Shaping a nanobody against a Roseburia DUF3848 protein

A leucine near the end of the target's last helix lies where all three CDR loops of the starting nanobody meet. Nonpolar side chains surround it, and a tail rich in glutamate follows. The target is a DUF3848 domain-containing protein from Roseburia inulinivorans. Binding changes reflect how a model rates each variant's interface, and the structures too are computed, not measured.

Target sequence: MVELYEKIKDCCELELTRRDHQLVKNVKQLIPDIMEFTNMILEPSNFDCDTDMYDTLKAHHMGIIQDLMDGMDNQDEVLVMDSLYGGLLEFISLFLEESE

Starting nanobody: QVQLQESGGGLVQAGGSLRLSCAASGGTFRFKLMGWFRQAPGKEREFVAASSLGFDGTYYADSVRGRFTISRDNAKNTVYLEMNSLKPEDTAVYYCAAARRIRLSGLLPSAFDFWGQGTQVTVSS

Predicted complex (target, then binder):
Amino acid sequence: MVELYEKIKDCCELELTRRDHQLVKNVKQLIPDIMEFTNMILEPSNFDCDTDMYDTLKAHHMGIIQDLMDGMDNQDEVLVMDSLYGGLLEFISLFLEESE
Amino acid sequence: QVQLQESGGGLVQAGGSLRLSCAASGGTFRFKLMGWFRQAPGKEREFVAASSLGFDGTYYADSVRGRFTISRDNAKNTVYLEMNSLKPEDTAVYYCAAARRIRLSGLLPSAFDFWGQGTQVTVSS
Repeated sequence: MVELYEKIKDCCELELTRRDHQLVKNVKQLIPDIMEFTNMILEPSNFDCDTDMYDTLKAHHMGIIQDLMDGMDNQDEVLVMDSLYGGLLEFISLFLEESE
Repeated sequence: QVQLQESGGGLVQAGGSLRLSCAASGGTFRFKLMGWFRQAPGKEREFVAASSLGFDGTYYADSVRGRFTISRDNAKNTVYLEMNSLKPEDTAVYYCAAARRIRLSGLLPSAFDFWGQGTQVTVSS
């Protein structure tokens, strides 16, 4: 999870710095890892929690993934960036501790 | 040294309302999950409600759904529990709990890193 968070963050920050329109190409490299995380979230046996919390988290994650895939399909770099930097990073961070 | 401090407990008649507050101090990080458990005499501690950071995530035990509302003030690291339509069965010590991250144990007590001292809620019939 930490590795995926850092890969996505680095990919987004590279686009913000360079603005060279390589975002969709670079994100394609991450799609296998993003789908692996998605499969973990969709697998109910990975959670010992109340199904209400799991259903809520699953619904939010799938909304983010839908927006990401729509952005990738349409070459919409703004939607891809929003889905990753605003959406998926924030979602993954729920499972990570903040330092300090 | 994270500390959680509950307030707002007390004695109330059945059908009445109370509002609990829990303020966190002693840390510089945001909690990904804050919530409430309760324990009646002779019973196991049970989940009541929780709020996750972001995504409007609120979660309730079935016994309180529709009567209790959890809310959160992230700027103050404070969580609130609005308790309405109180019943004698709601009588318990209410504990605030917080977690630095969401865990696969979800809303079990083992999912939470920090606990308050508890505040007594007594609902008379």

Numbering is sequential along each chain, with no antibody scheme. The leucine is the target's Leu94, touched by the binder's Lys32 (CDR1), Phe55 (CDR2) and Ile102 (CDR3). All mutations are in the binder, and each variant is built on and compared with the working design, the best so far.

What does R101A+L104P do in CDR3?

Prediction: a gain, and this becomes the working design. Ala101 gives up arginine's salt bridge to the target's Glu97 but still lies against Phe95, Leu96 and Glu97. Pro104 loses leucine's contact with the target's Phe47 while keeping the backbone hydrogen bond to Asp48. Lost contacts do not explain a gain, though proline may stiffen the loop in a useful shape.

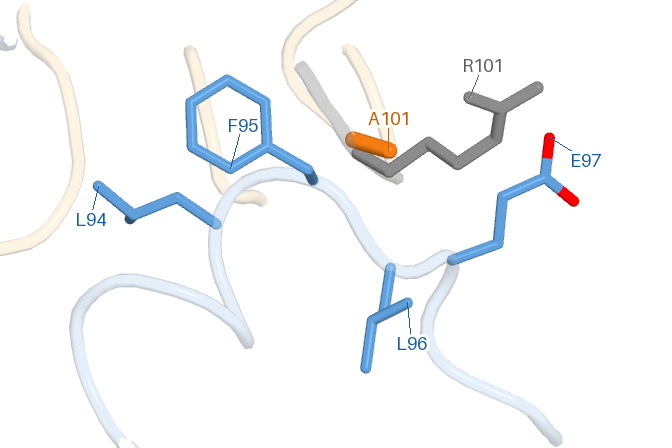
R101A beside the target's Leu94 to Glu97, with the old side chain gray, the new one orange and target residues blue. Throughout, dashed lines are the polar contacts of just the one model drawn; only those that persist from model to model count as bonds in the text.

How does F31L+G57S+A101R compare?

Prediction: it scores above the working design and replaces it. Ser57 in CDR2 adds a hydrogen bond to the target's His60, and Arg101 restores the salt bridge to Glu97. CDR1 position 31 has no lasting target contact either way. The new polar links plausibly outweigh a lost backbone hydrogen bond from the binder's Arg103 to the target's Tyr54.

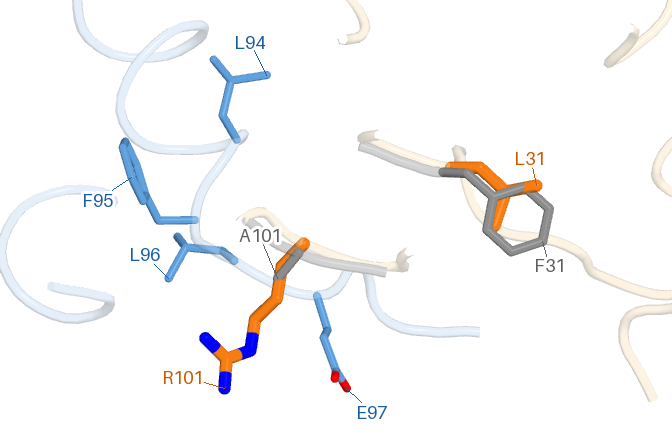
A101R and F31L, with the target's Leu94 to Glu97.

What follows from R100K+R101A in CDR3?

Prediction: essentially no change, so the working design stays. Lys100 still pairs with the target's Glu97 but lacks arginine's links to Glu100 and the Glu98 backbone. Ala101 keeps only the target's Phe95 and Leu96. Some of these polar links appear dispensable, perhaps because water competes for them.

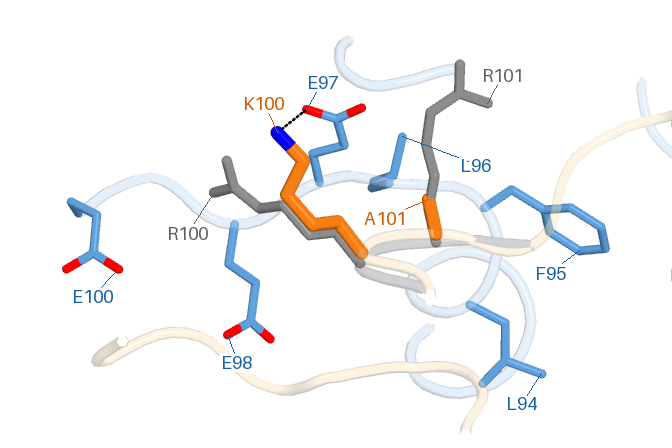
R101A and R100K, with the target's Leu94 to Glu98 and Glu100.

How does CDR3 respond to R101F+I102D?

Prediction: a large loss, and the model cannot place the binder reliably. Ile102 had nestled among the target's Met53, Leu57, Leu94 and Phe95, with a backbone hydrogen bond to Leu94. Burying aspartate's charge there is probably costly, and phenylalanine at 101 cannot form the Glu97 salt bridge.

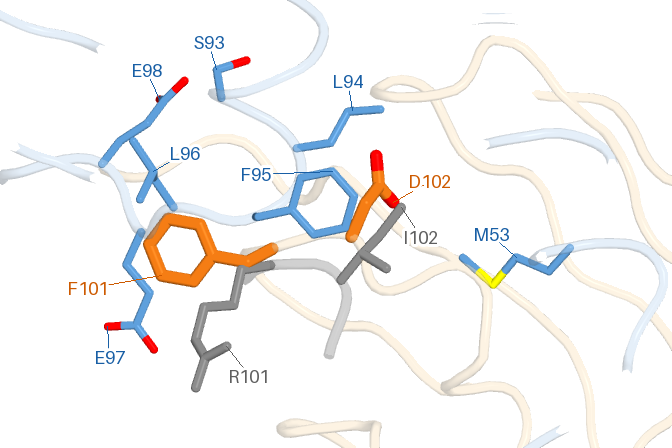
R101F and I102D laid onto the earlier design's pose, with the target's Met53 and Ser93 to Glu98.

What is the effect of T28F+L107P?

Prediction: strongly negative, with no dependable binding arrangement. Thr28 in CDR1 had only grazed the target's Glu100, whereas Leu107 in CDR3 rested on Met53. Proline might remove that nonpolar contact and distort the loop, though the added ring at 28 could also contribute.

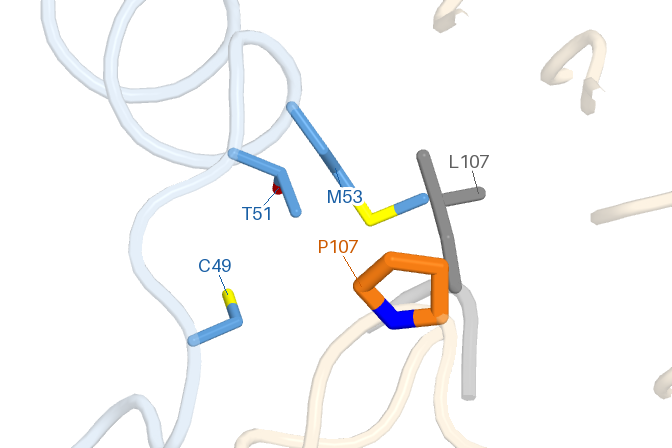
L107P, with the target's Cys49, Thr51 and Met53.

How does S57E+R101E fare?

Prediction: the calculation heavily disfavors it and leaves the pose uncertain. The mutations replace the binder's hydrogen bond partner for the target's His60 and one of its salt bridge partners for Glu97. Added negative charge is probably repelled by this acidic surface.

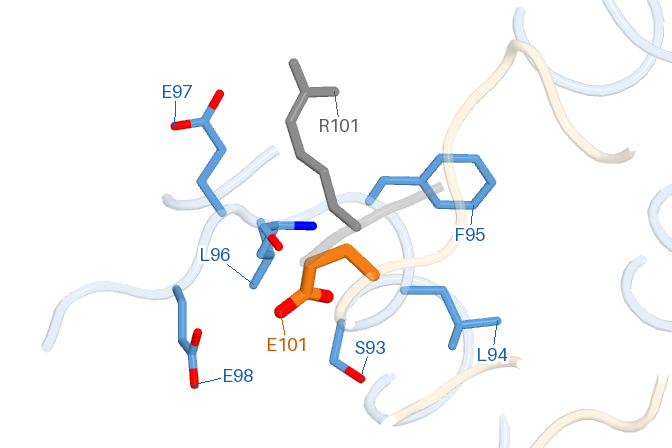
R101E, with the target's Ser93 to Glu98.

What happens with F29Y+F55L?

Prediction: it scores below the working design. Phe55 had touched the target's His60, Ile64, Glu90, Phe91 and Leu94; leucine keeps His60 and Leu94 but otherwise shifts to Thr56 and Leu57. In CDR1, Tyr29 leaves the target's Glu100 and merely brushes Glu98 and Ser99. Hydrogen bonds to His60 and Glu98 also disappear, suggesting that both loops sit less snugly.

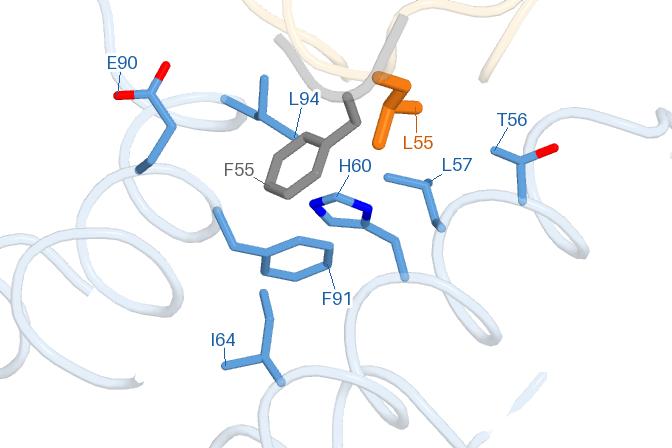
F55L, with target residues including Leu57, His60, Ile64, Phe91 and Leu94.

Where does T28Y+R30Y+Y59V land?

Prediction: far below the working design, without a trustworthy pose. Arg30 in CDR1 had formed a salt bridge with the target's Glu98, and Tyr59 in CDR2 had covered Asp52, Met53 and Thr56. Losing both the charge and the broad ring likely matters more than changing peripheral Thr28.

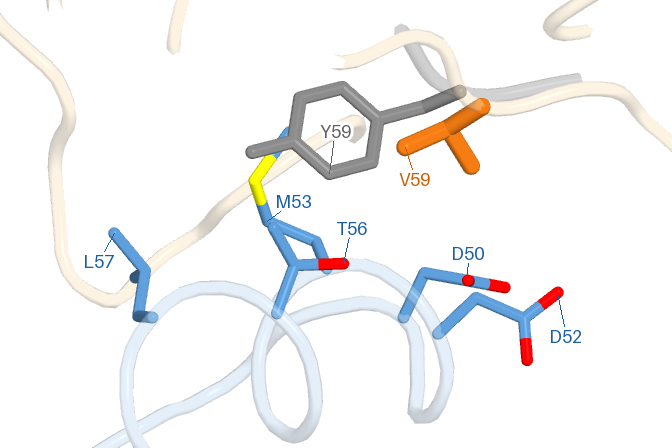
Y59V, with the target's Asp50, Asp52, Met53, Thr56 and Leu57.

What comes of F29L+F55H+L107Y?

Prediction: binding is expected to weaken sharply, and no clear pose emerges. The original residues lay against the target's Glu100, the patch around Phe91, and Met53, respectively. Histidine and tyrosine bring polar groups to largely nonpolar contacts, which may be the difficulty.

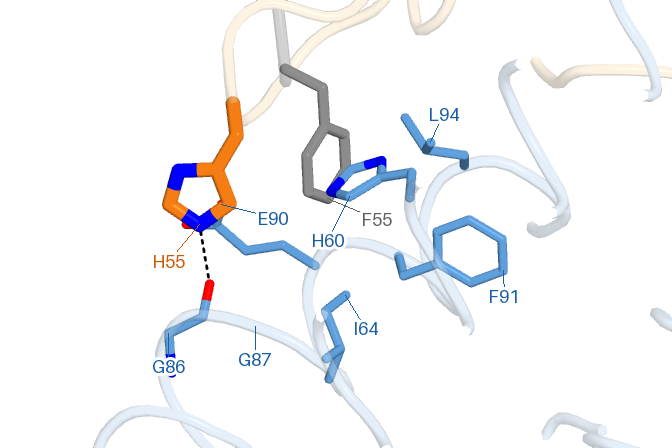
F55H, with target residues including His60, Ile64, Glu90, Phe91 and Leu94.

How does the calculation treat Y59H+R101N+L107F?

Prediction: a steep loss, with the binder's placement in doubt. Binder positions 59 and 107 both bordered the target's Met53, so a smaller ring at one and a bulkier side chain at the other could spoil the fit. Asparagine also removes the charge facing Glu97.

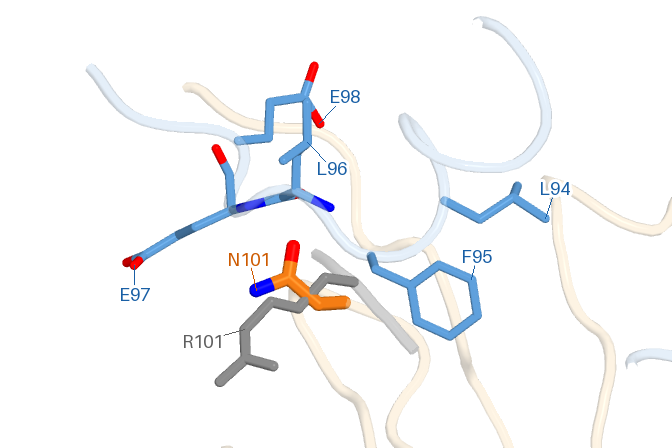
R101N, with the target's Leu94 to Glu98.

What about F55L+L107N?

Prediction: strongly disfavored, with no convincing complex. F55L earlier accompanied a milder loss that preserved a pose. Suspicion therefore falls on polar asparagine replacing leucine against the target's Met53, although neither variant isolates a mutation.

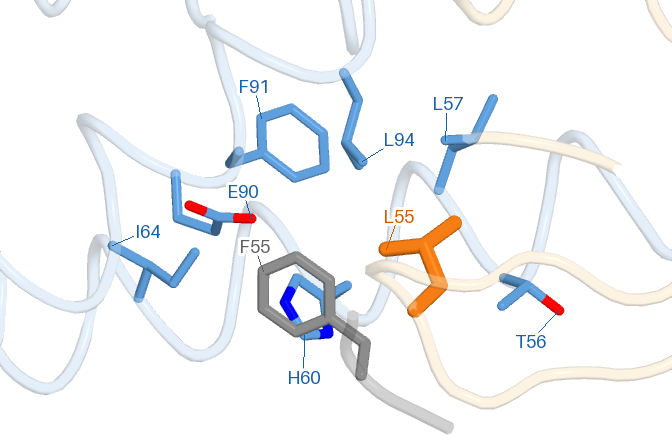
F55L, with target residues including Thr56, Leu57, His60, Phe91 and Leu94.

How does S57A+I102Y perform?

Prediction: the effect is strongly negative, and the pose is unresolved. Alanine lacks the hydroxyl that bonded to the target's His60. Tyrosine may be too large for the space isoleucine filled between the target's Met53, Leu57, Leu94 and Phe95.

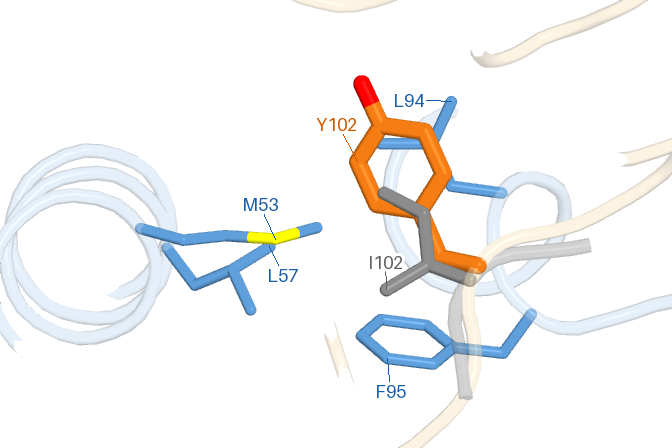
I102Y, with the target's Met53, Leu57, Leu94 and Phe95.

What does F29N+Y59M bring?

Prediction: a large loss, with no reliable docking position. Both mutations remove aromatic rings, one from the target's Glu100 and one from Asp52, Met53 and Thr56. Small polar asparagine and flexible methionine may be poor substitutes for those flat surfaces.

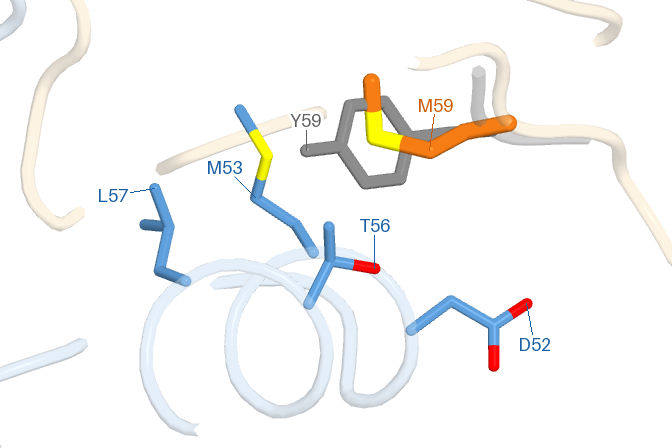
Y59M, with the target's Asp52, Met53, Thr56 and Leu57.

What is the result of K32D+R101W+S105D?

Prediction: it scores far below the working design and finds no settled pose. Lys32 had hydrogen bonded to the target's backbone at Ser93 and Leu96 and paired with Glu98. Aspartate can do neither job and probably meets repulsion there, as may Asp105 in CDR3 near the target's Asp48. Tryptophan removes another positive charge.

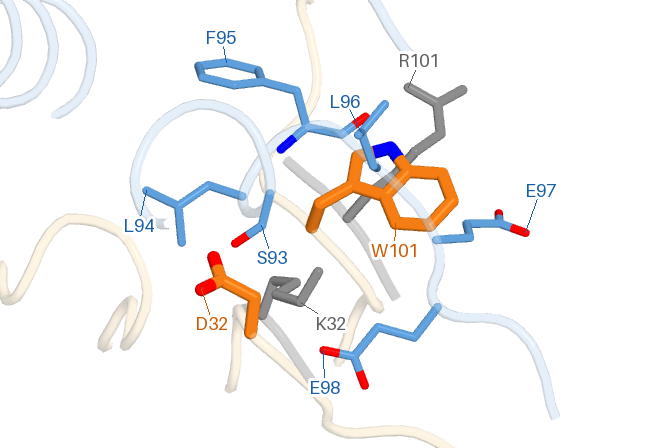
R101W and K32D laid onto the earlier design's pose, with the target's Ser93 to Glu98.

How does T28K+F29E+L107H turn out?

Prediction: heavily disfavored. Neither new CDR1 residue holds on to the target, and His107 leaves Met53 for Asp50. The binder's Arg100 also loses its links to the target's Glu98 and Glu100. Glutamate at 29 may repel the acidic tail while histidine gives up a useful nonpolar contact.

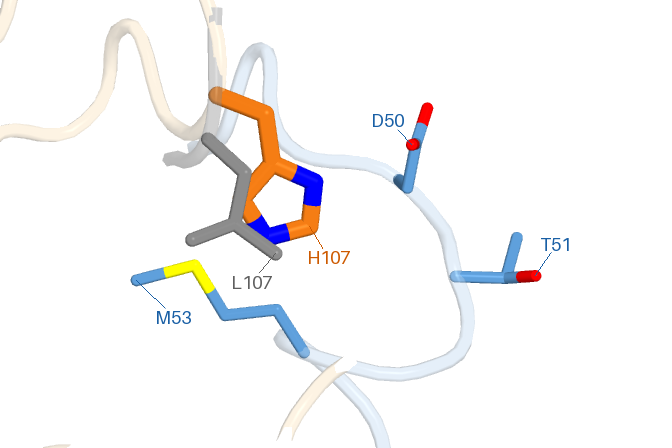
L107H, with the target's Asp50, Thr51 and Met53.

What changes with Y59W+I102V?

Prediction: a loss. Trp59 keeps tyrosine's contacts and adds a hydrogen bond to the target's Thr56. The shorter Val102 retains its backbone bond to Leu94 but no longer reaches the target's Leu57. CDR1 also rearranges, gaining backbone bonds to the tail while losing packing on Glu98 and Glu100, so the cause is ambiguous.

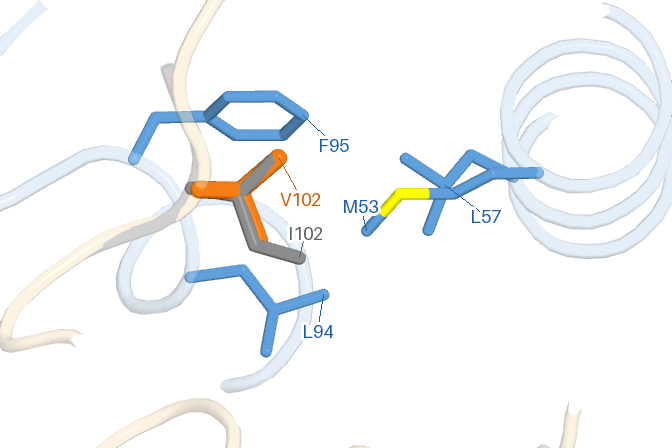
I102V, with the target's Met53, Leu57, Leu94 and Phe95.

And what of R101L+I102V?

Prediction: it is expected to weaken binding. Leu101 keeps the packing without the salt bridge, and Val102 again falls short of the target's Leu57. The binder's Arg100 and Arg103 each lose a salt bridge, and Phe29 leaves the target's Glu100. Two losses sharing valine hint that isoleucine's extra carbon matters.

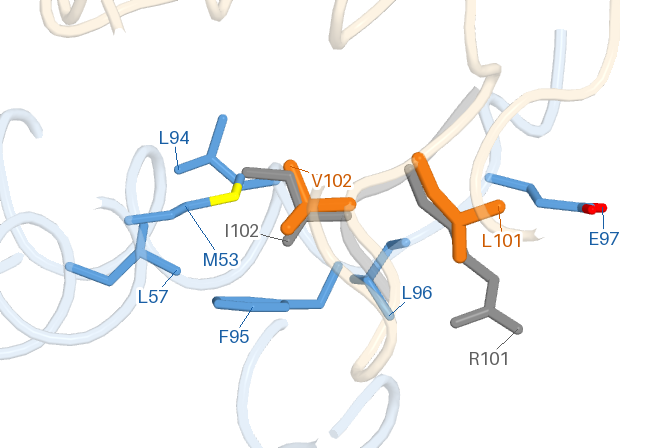
I102V and R101L, with the target's Met53, Leu57 and Leu94 to Glu97.

How does R101A+G106L compare?

Prediction: the calculation favors it, and it becomes the working design. Gly106 in CDR3 had only skimmed the target's Cys49 and Met53, whereas leucine settles against Phe47, Cys49, Met53 and Tyr54. Ala101 keeps its packing and drops the Glu97 salt bridge. Filling this nonpolar patch is the likely benefit, though the mutations are not separated.

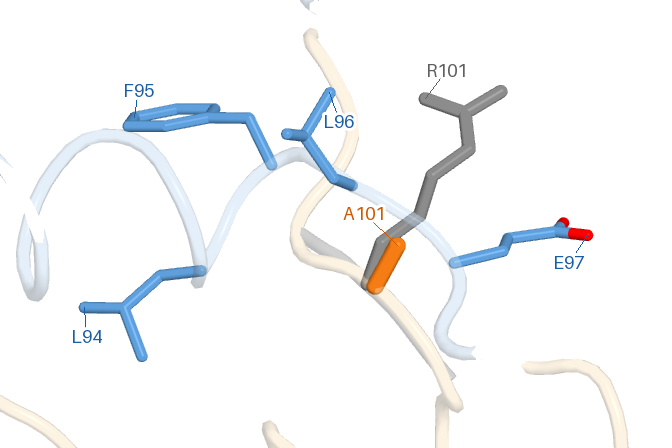
R101A, with the target's Leu94 to Glu97.

What does S52I+D56G do in CDR2?

Prediction: the effect is negative, so the working design stays. Ile52 gains packing on the target's Met53 and Leu94, where serine had only a glancing contact with Met53. Binder position 56 makes no lasting contact before or after. The contacts do not explain the loss; glycine may loosen the loop, or isoleucine may crowd it.

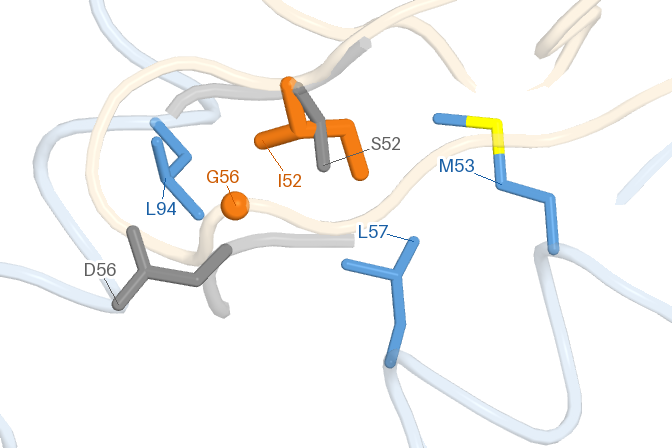
S52I and D56G, with the target's Met53, Leu57 and Leu94.

The best design overall is the R101A+G106L variant, which differs from the start by F31L+G57S+R101A+L104P+G106L. Its predicted gain over the start is large, and its modelled interface is moderately confident.

Final nanobody: QVQLQESGGGLVQAGGSLRLSCAASGGTFRLKLMGWFRQAPGKEREFVAASSLGFDSTYYADSVRGRFTISRDNAKNTVYLEMNSLKPEDTAVYYCAAARAIRPSLLLPSAFDFWGQGTQVTVSS

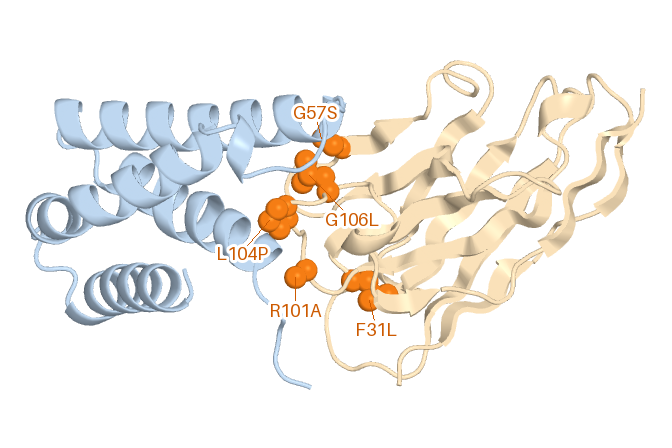
The whole final complex, with the target pale blue, the binder pale orange and side chains that differ from the start as orange spheres.

What does this target want from a binder? Every variant combines mutations, so preferences at single positions are inferences. The predictions favor a closely fitted nonpolar center: binder Ile102 against the target's Met53, Leu94 and Phe95, with leucines at 106 and 107 extending the cover around Met53. They favor aromatic rings on the flanks, with Phe55 by the target's His60 and Phe91, Tyr59 over Asp52 to Thr56, and Phe29 on Glu100.

Around the acidic tail, the predictions favor positive side chains at binder positions 30, 32 and 100, while 101 can be alanine or arginine. The favored designs also retain backbone hydrogen bonds from Ile102 to the target's Leu94 and from Pro104 to Asp48. The changes to avoid are added negative charge, resizing or charging Ile102, and replacing Leu107 or the flanking rings.